Researcher: The target is the AMP-binding protein from Ligilactobacillus acidipiscis: MQIYSDNIAHYLIQQKLPIGSPVIVYGGQTFSMLACFLGVVKAGHPYIPVDDQSSPQRLVDISQRSGAEFCLALANLPVDLEDINLVKDEKIKKIFATAHQNADKRIFTQETDIFYPNYFIH

The starting design is a 68-residue minibinder: PESLFVAIRKIEVAAYDRKKEYWTRIIEELEARARAGEVSEETVDNARRRKRGTLKVIEFMAEDLAAQ

A model of the two together, with the target as the first chain:
Amino acid sequence: MQIYSDNIAHYLIQQKLPIGSPVIVYGGQTFSMLACFLGVVKAGHPYIPVDDQSSPQRLVDISQRSGAEFCLALANLPVDLEDINLVKDEKIKKIFATAHQNADKRIFTQETDIFYPNYFIH
Amino acid sequence: PESLFVAIRKIEVAAYDRKKEYWTRIIEELEARARAGEVSEETVDNARRRKRGTLKVIEFMAEDLAAQ
């Protein structure tokens, strides 16, 4: 869990998203989804979980109403979200497998070390 | 039983006031540190943006629950 979520966090920080902007996490009820939720919070962003059983209309509605510009998709989207930065499952698996995570931990910790992101706990 | 996704939304909505107070206290501490020259004004502004983003997502979750 910690290594996977740290890798997601490092990746998201490198993307230079608008500070505090929401990230959609699309998929089922898996360990990888939880790792993504935690990774998004570690990167300093709120996340919006979306079930992969959701209709195409519901996914589009959530995307538009939330204002999210970034999506981690652990399953194939049922519709194209043309105005969103999409990270597909194949890429997410590569991010999880990144071998240099220990050297990068300090970078994202420095960006969040003043904050107490007890997001999951509180 | 409700799905994990609905449960997360309900938990976040229930935590709104506590998270708002938590972030407010952190920002007040950062403001004091900035006045003392210990952190930059950008660090304080980034914390304000993160608070706003967090609370707006919870507000969206509340709207989404009501619509469904």

How does it sit?

Modeller: All structures and binding outcomes here are computed predictions, not measurements. The binder lays two helices against the target. On the first, Phe5 and Ile8 cover a largely nonpolar patch around the target's Met33, Phe37 and Pro49, while Trp23 meets target Phe115. On the second, Asn46, Arg49 and Arg50 gather around target Ile19, Val57 and Phe60 lie against target Ile48, and Asp64 forms salt bridges with target Arg58 and Arg65.

Researcher: Lys19Ala and Asn46Asp change binder residues resting on target His122 and Ile19, respectively. Does this variant hold on more tightly?

Modeller: Seemingly not; its predicted grip loosens greatly. It has no reliable placement on the target. Losing lysine's long chain or putting a charge beside a nonpolar residue could each hurt, but their effects cannot be separated.

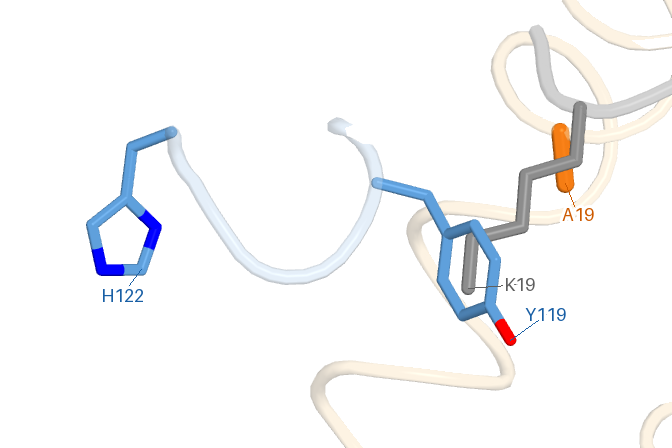
Lys19Ala near target Tyr119 and His122, with the old side chain gray, the new one orange and target residues blue. Each close-up shows one of several predicted models, with close polar atoms joined by dashes; the discussion ignores those that don't recur across predictions.

Researcher: Ala15, in the binder's first helix, only grazes target His122. Is Ala15Gln likely to reinforce the interaction?

Modeller: No, it is predicted to undermine it. Glutamine reaches His122, but binder Phe5 trades target Gly28 for Phe37, and binder Ile8 leaves target Pro49. The added bulk may unsettle packing further along the helix.

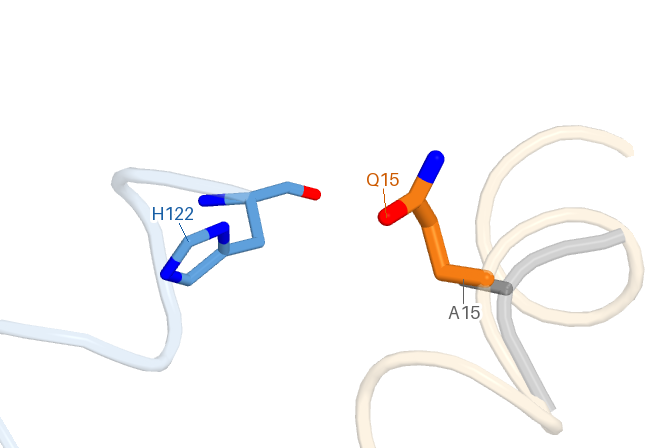
Ala15Gln beside target His122.

Researcher: Binder Leu30, on the same helix, brushes target Ile114 and Phe115. Would Leu30Tyr disrupt binding?

Modeller: Yes, modelled binding suffers. Tyrosine settles against Ile114, so the contacts alone do not explain the decline.

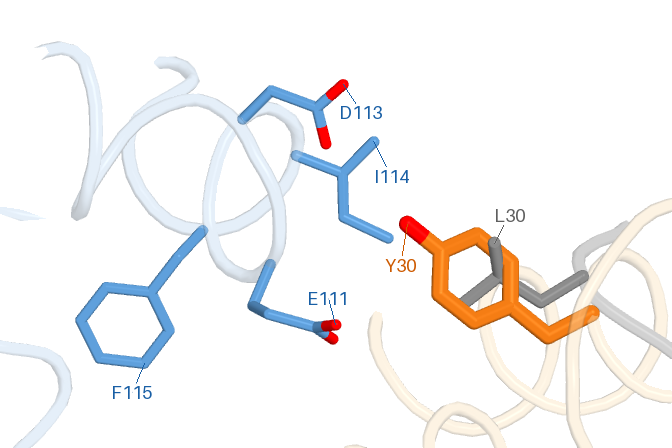
Leu30Tyr with target Glu111, Asp113, Ile114 and Phe115.

Researcher: Nearby, binder Ile26 skims those same two residues. Does Ile26Val outperform the best design so far?

Modeller: No, they are predicted to perform alike. Valine rests on target Phe115, whose backbone gains a hydrogen bond from binder Tyr22. A smaller branched side chain seems tolerated, but the starting design stays.

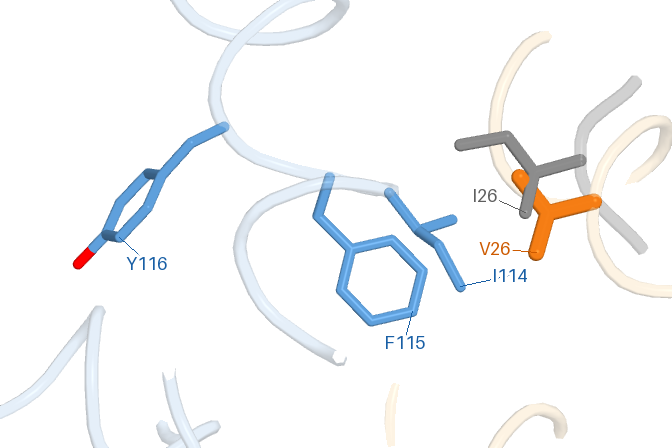
Ile26Val with target Ile114, Phe115 and Tyr116.

Researcher: Binder Leu4 lies against target Gln29, and binder Arg49 against target Ile19. After Leu4Lys and Arg49Asn, does the binder attach better?

Modeller: No, it is expected to attach far less well. Lys4 only grazes target Phe31, and Asn49 hardly reaches target Ile19 and Gly20. The binder shifts, and its Phe5 and Ile8 lose some packing. Either edit may remove support for the original placement.

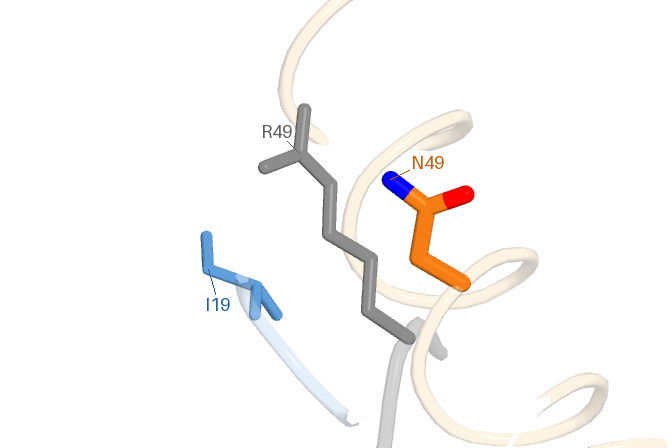
Arg49Asn beside target Ile19.

Researcher: Phe60, in the binder's second helix, contacts target Ile48, Ile62 and Arg65. Does Phe60Leu give a tighter hold?

Modeller: Seemingly yes; predicted binding improves, and this becomes the best design so far. Leu60 sits against target Arg65 and Ser66. Binder Lys56 also reaches Ser66, while target Glu111 gains a hydrogen bond from binder Asn46 and a salt bridge from binder Arg50. The smaller nonpolar side chain may let the helix seat more comfortably.

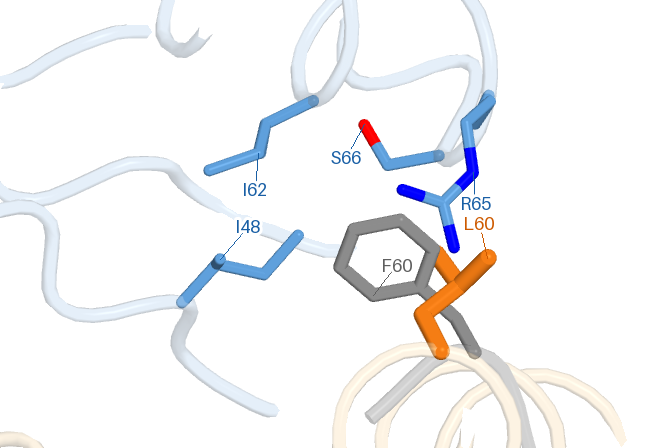
Phe60Leu with target Ile48, Ile62, Arg65 and Ser66.

Researcher: With Leu60 kept, take Phe5Leu and Trp23Tyr. Binder Phe5 spans target Gly28, Gln29, Met33 and Pro49 through Asp51, and binder Trp23 meets target Phe115. Is the interaction likely to be reinforced?

Modeller: No, the prediction has it badly undermined. Tyr23 keeps the Phe115 contact, but Leu5 reaches only target Met33, Phe37 and Asp51. Losing the broad phenyl ring is a plausible cause, though the paired edit prevents certainty.

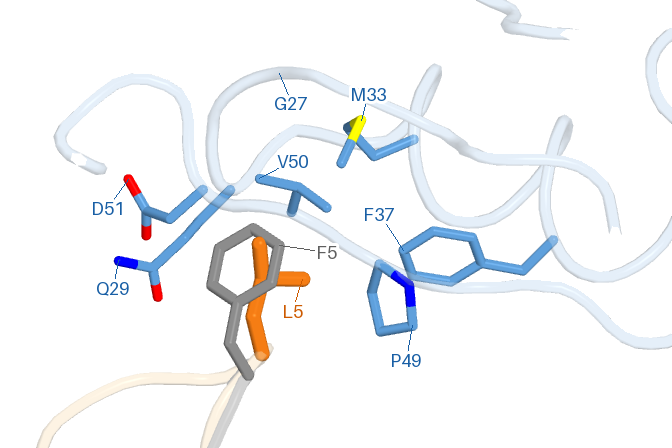
Phe5Leu with target residues including Met33, Phe37, Pro49 and Asp51.

Researcher: Binder Arg50 touches target Ile19 and Phe115, hydrogen-bonds to the Gly44 backbone and pairs with Glu111. Would Arg50Lys disrupt binding?

Modeller: Yes, computed binding weakens. Lysine keeps the backbone bond and much of the packing but loses the salt bridge, and hydrogen bonds elsewhere disappear. Arginine's branched tip can probably serve several partners at once in a way lysine's single amine cannot.

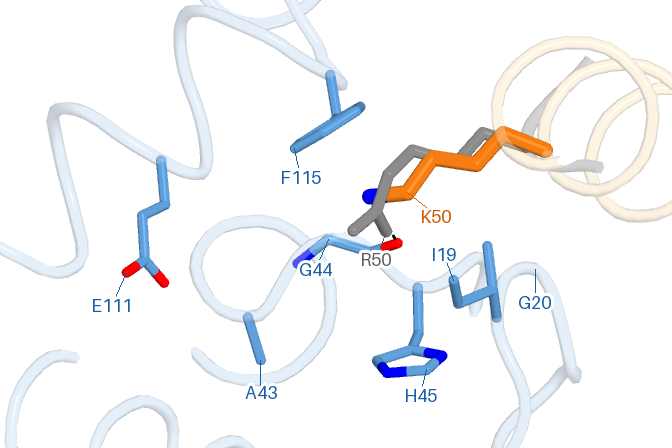
Arg50Lys with target residues including Ile19, Gly44, Glu111 and Phe115.

Researcher: Binder Leu4 touches target Gln29 and bonds to it through the backbone, while binder Arg9 sits near the like charge of target Arg58. Does Leu4Met with Arg9Lys outperform the best design so far?

Modeller: Yes, it outperforms it in the prediction, and both edits carry forward. Met4 keeps those contacts and adds target Leu34. Lys9 merely brushes target Pro49, no longer crowding Arg58. Binder Glu12 gains target Tyr47 and Tyr119, although the links to target Glu111 go. Better packing, less repulsion or both could account for the gain.

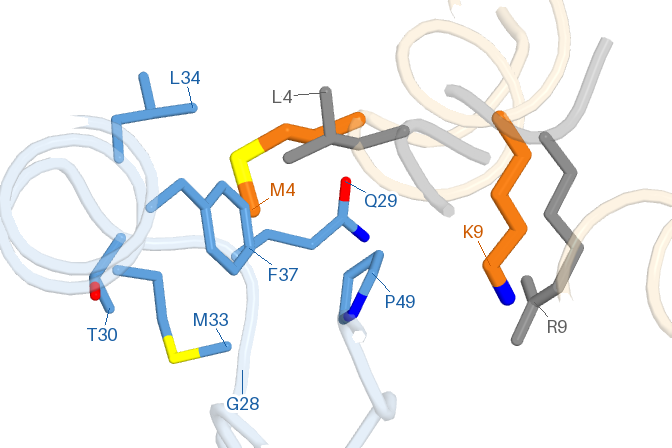
Leu4Met and Arg9Lys with target residues including Gln29, Leu34 and Pro49.

Researcher: Binder Arg49 still leans on target Ile19, and binder Leu60 touches target Ser66, with a backbone hydrogen bond to target Arg58. Do Arg49Met and Leu60Lys make it attach better?

Modeller: No, predicted attachment is much poorer, with no dependable arrangement of the complex. Lysine near target Arg58 and Arg65 may be repelled, but the methionine could contribute too.

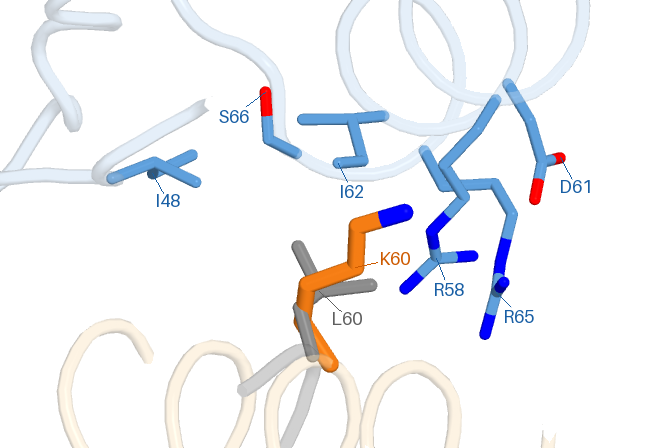
Leu60Lys, overlaid on the earlier design's pose, near target Arg58, Arg65 and Ser66.

Researcher: Does Arg49Ile alone, at that contact with target Ile19, tighten the grip?

Modeller: Seemingly not; the modelled grip loosens. Isoleucine still meets Ile19, but binder Glu12 and Val57 stop packing against target Tyr47. A nonpolar partner looks suitable locally, yet it may disturb the fit elsewhere.

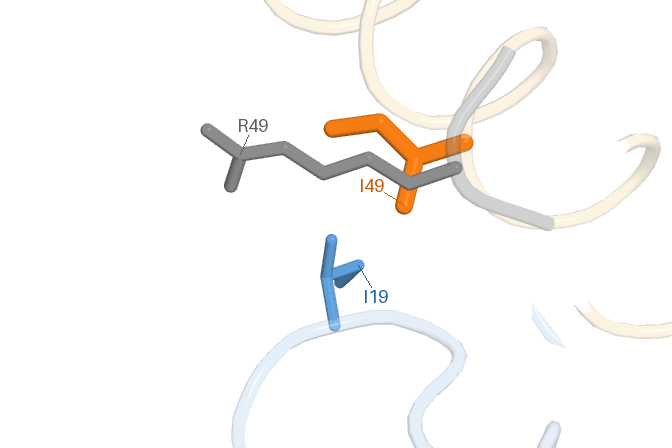
Arg49Ile beside target Ile19.

Researcher: Val57, on the binder's second helix, nestles among target Pro22, Pro46, Tyr47 and Ile48. Is Val57Asp likely to strengthen the interaction?

Modeller: No, it is predicted to weaken it severely, and no trustworthy pose emerges. Burying a carboxylate in this nonpolar patch would probably strip away its water without supplying a partner for the charge.

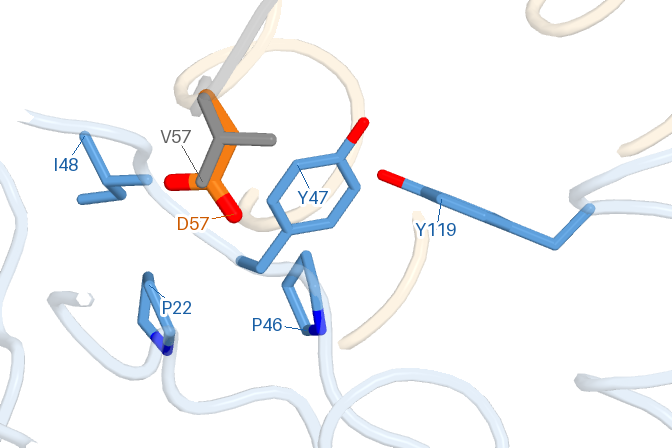
Val57Asp, overlaid on the earlier design's pose, near target Pro22, Pro46, Tyr47 and Ile48.

Researcher: Further along, binder Asp64 forms a salt bridge with target Arg58. Would Asp64Lys disrupt binding?

Modeller: Yes, predicted binding is heavily disrupted. Lysine pairs with target Asp61 instead but lies close to target Arg65, and binder Leu60 loses its backbone bond to Arg58. This arginine-flanked site seems to prefer a negative partner.

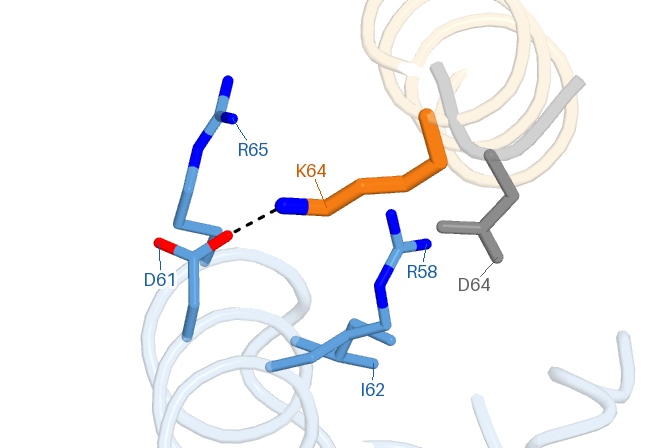
Asp64Lys with target Arg58, Asp61, Ile62 and Arg65.

Researcher: Binder Tyr22, on the first helix, touches and hydrogen-bonds to target Asn118, while binder Leu60 meets target Ser66 and Arg58. Does Tyr22Val with Leu60Glu beat the best design so far?

Modeller: No, its computed binding falls far short. Val22 contacts target Ile114 and Phe115, and Glu60 forms salt bridges with target Arg58 and Arg65. However, the binder moves, and its Asn46 and Arg49 leave target Ile19. The new bridges apparently cannot offset what the two edits cost.

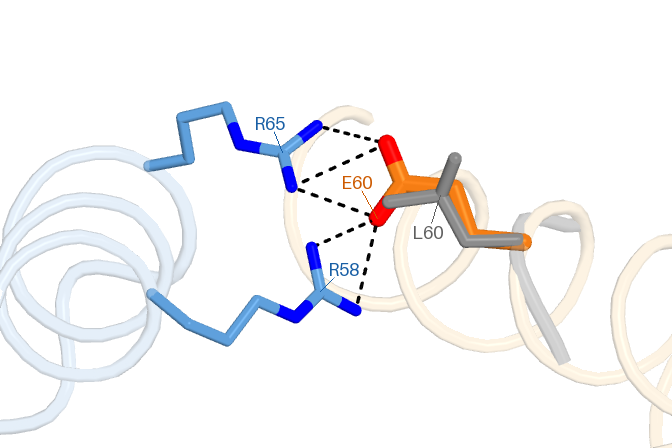
Leu60Glu near target Arg58 and Arg65, with the old binder overlaid on the new pose.

Researcher: Arg18 and Glu28, on the binder's first helix, make no consistent target contact. After Arg18Glu and Glu28Ala, is attachment better?

Modeller: No, it is expected to be worse. Glu18 grazes target His122, Ala28 stays clear, and binder Glu12 loses packing against target Tyr47 and Tyr119. The cause is not evident from the edited residues' own contacts.

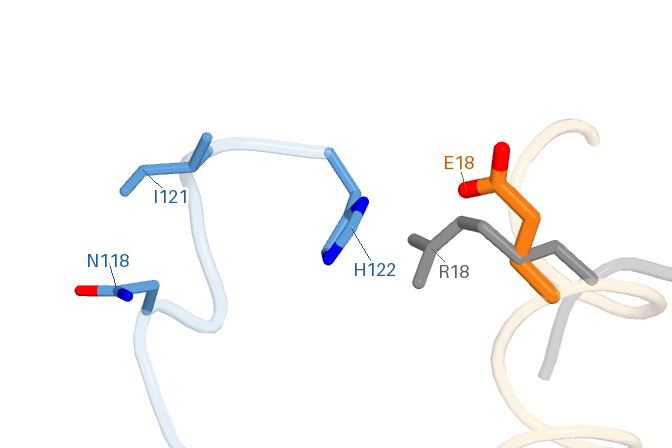
Arg18Glu with target Asn118, Ile121 and His122.

Researcher: Binder Phe5 still covers the patch around target Gln29, Met33 and Pro49. Does the Phe5Asn variant hold on more tightly?

Modeller: Seemingly not; its predicted hold is far looser. Asparagine offers just a hydrogen bond to Gln29, the pose changes, and binder Met4 loses target Gln29 and Leu34. A small polar group probably cannot replace the ring as an anchor.

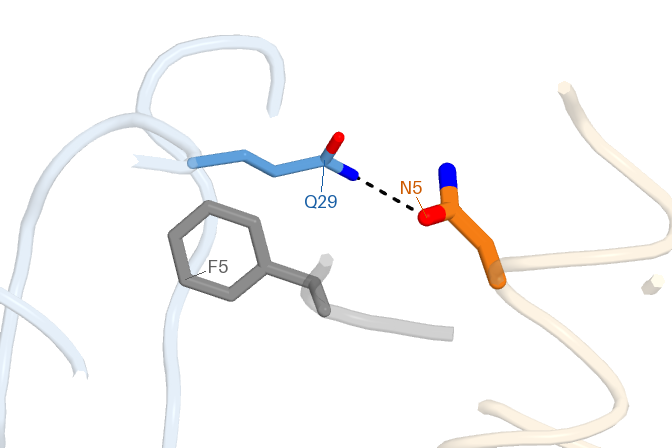
Phe5Asn near target Gln29, with the old binder overlaid on the new pose.

Researcher: Binder Met4 contacts target Gln29 and Leu34, and binder Lys19 now rests on target Tyr119. Are Met4Leu and Lys19Arg likely to reinforce the interaction?

Modeller: No, the modelled interaction is greatly undermined. Leu4 retains Leu34 and the backbone bond but no longer packs against Gln29, while Arg19 finds no lasting partner. Binder Glu12 and Val57 also lose packing against target Tyr47. Either conservative edit could be responsible.

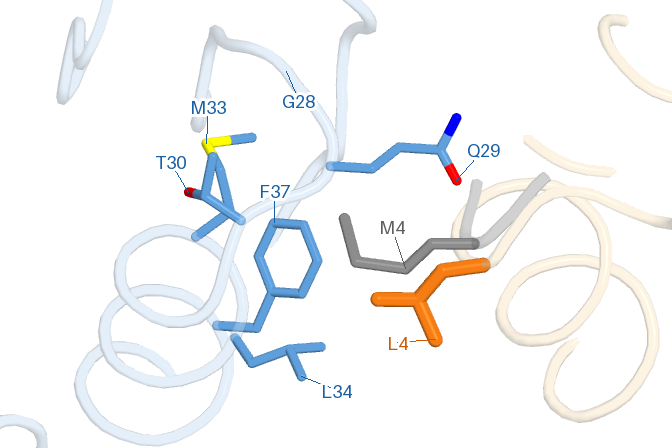
Met4Leu with target residues including Gln29, Met33 and Leu34.

Researcher: Which design is best overall?

Modeller: The one carrying Leu4Met, Arg9Lys and Phe60Leu, which has a confidently modelled interface and is predicted to bind far better than the start: PESMFVAIKKIEVAAYDRKKEYWTRIIEELEARARAGEVSEETVDNARRRKRGTLKVIELMAEDLAAQ

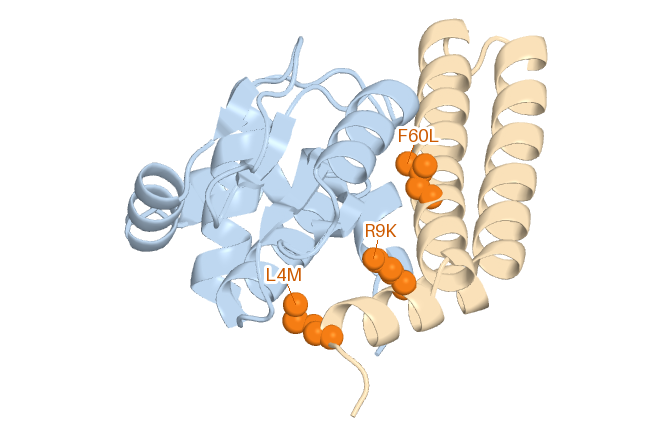
The whole final complex, with the target pale blue, the binder pale orange and side chains that differ from the start as orange spheres.

Researcher: What does this target want from a binder?

Modeller: The predictions favor a nonpolar anchor on each helix: aromatic Phe5, supported by Ile8, on the target's Met33 and Pro49 patch, and compact Val57 against target Pro22, Pro46 and Ile48. They favor arginine at binder position 50, beside target Ile19 and Gly44, and an acid at 64, facing target Arg58. Leucine suits position 60 better than phenylalanine, and arginine suits 49 better than isoleucine. Binder Met4 and Lys9 are favored as a pair.

They argue against small polar or charged groups at the anchors, positive charge facing target Arg58 and Arg65, and extra bulk at binder positions 15 and 30. Either charge at 60 looks risky, though each appears only alongside another edit. A new contact or salt bridge is no assurance of better predicted binding, especially when it pulls the helices away from their existing packing.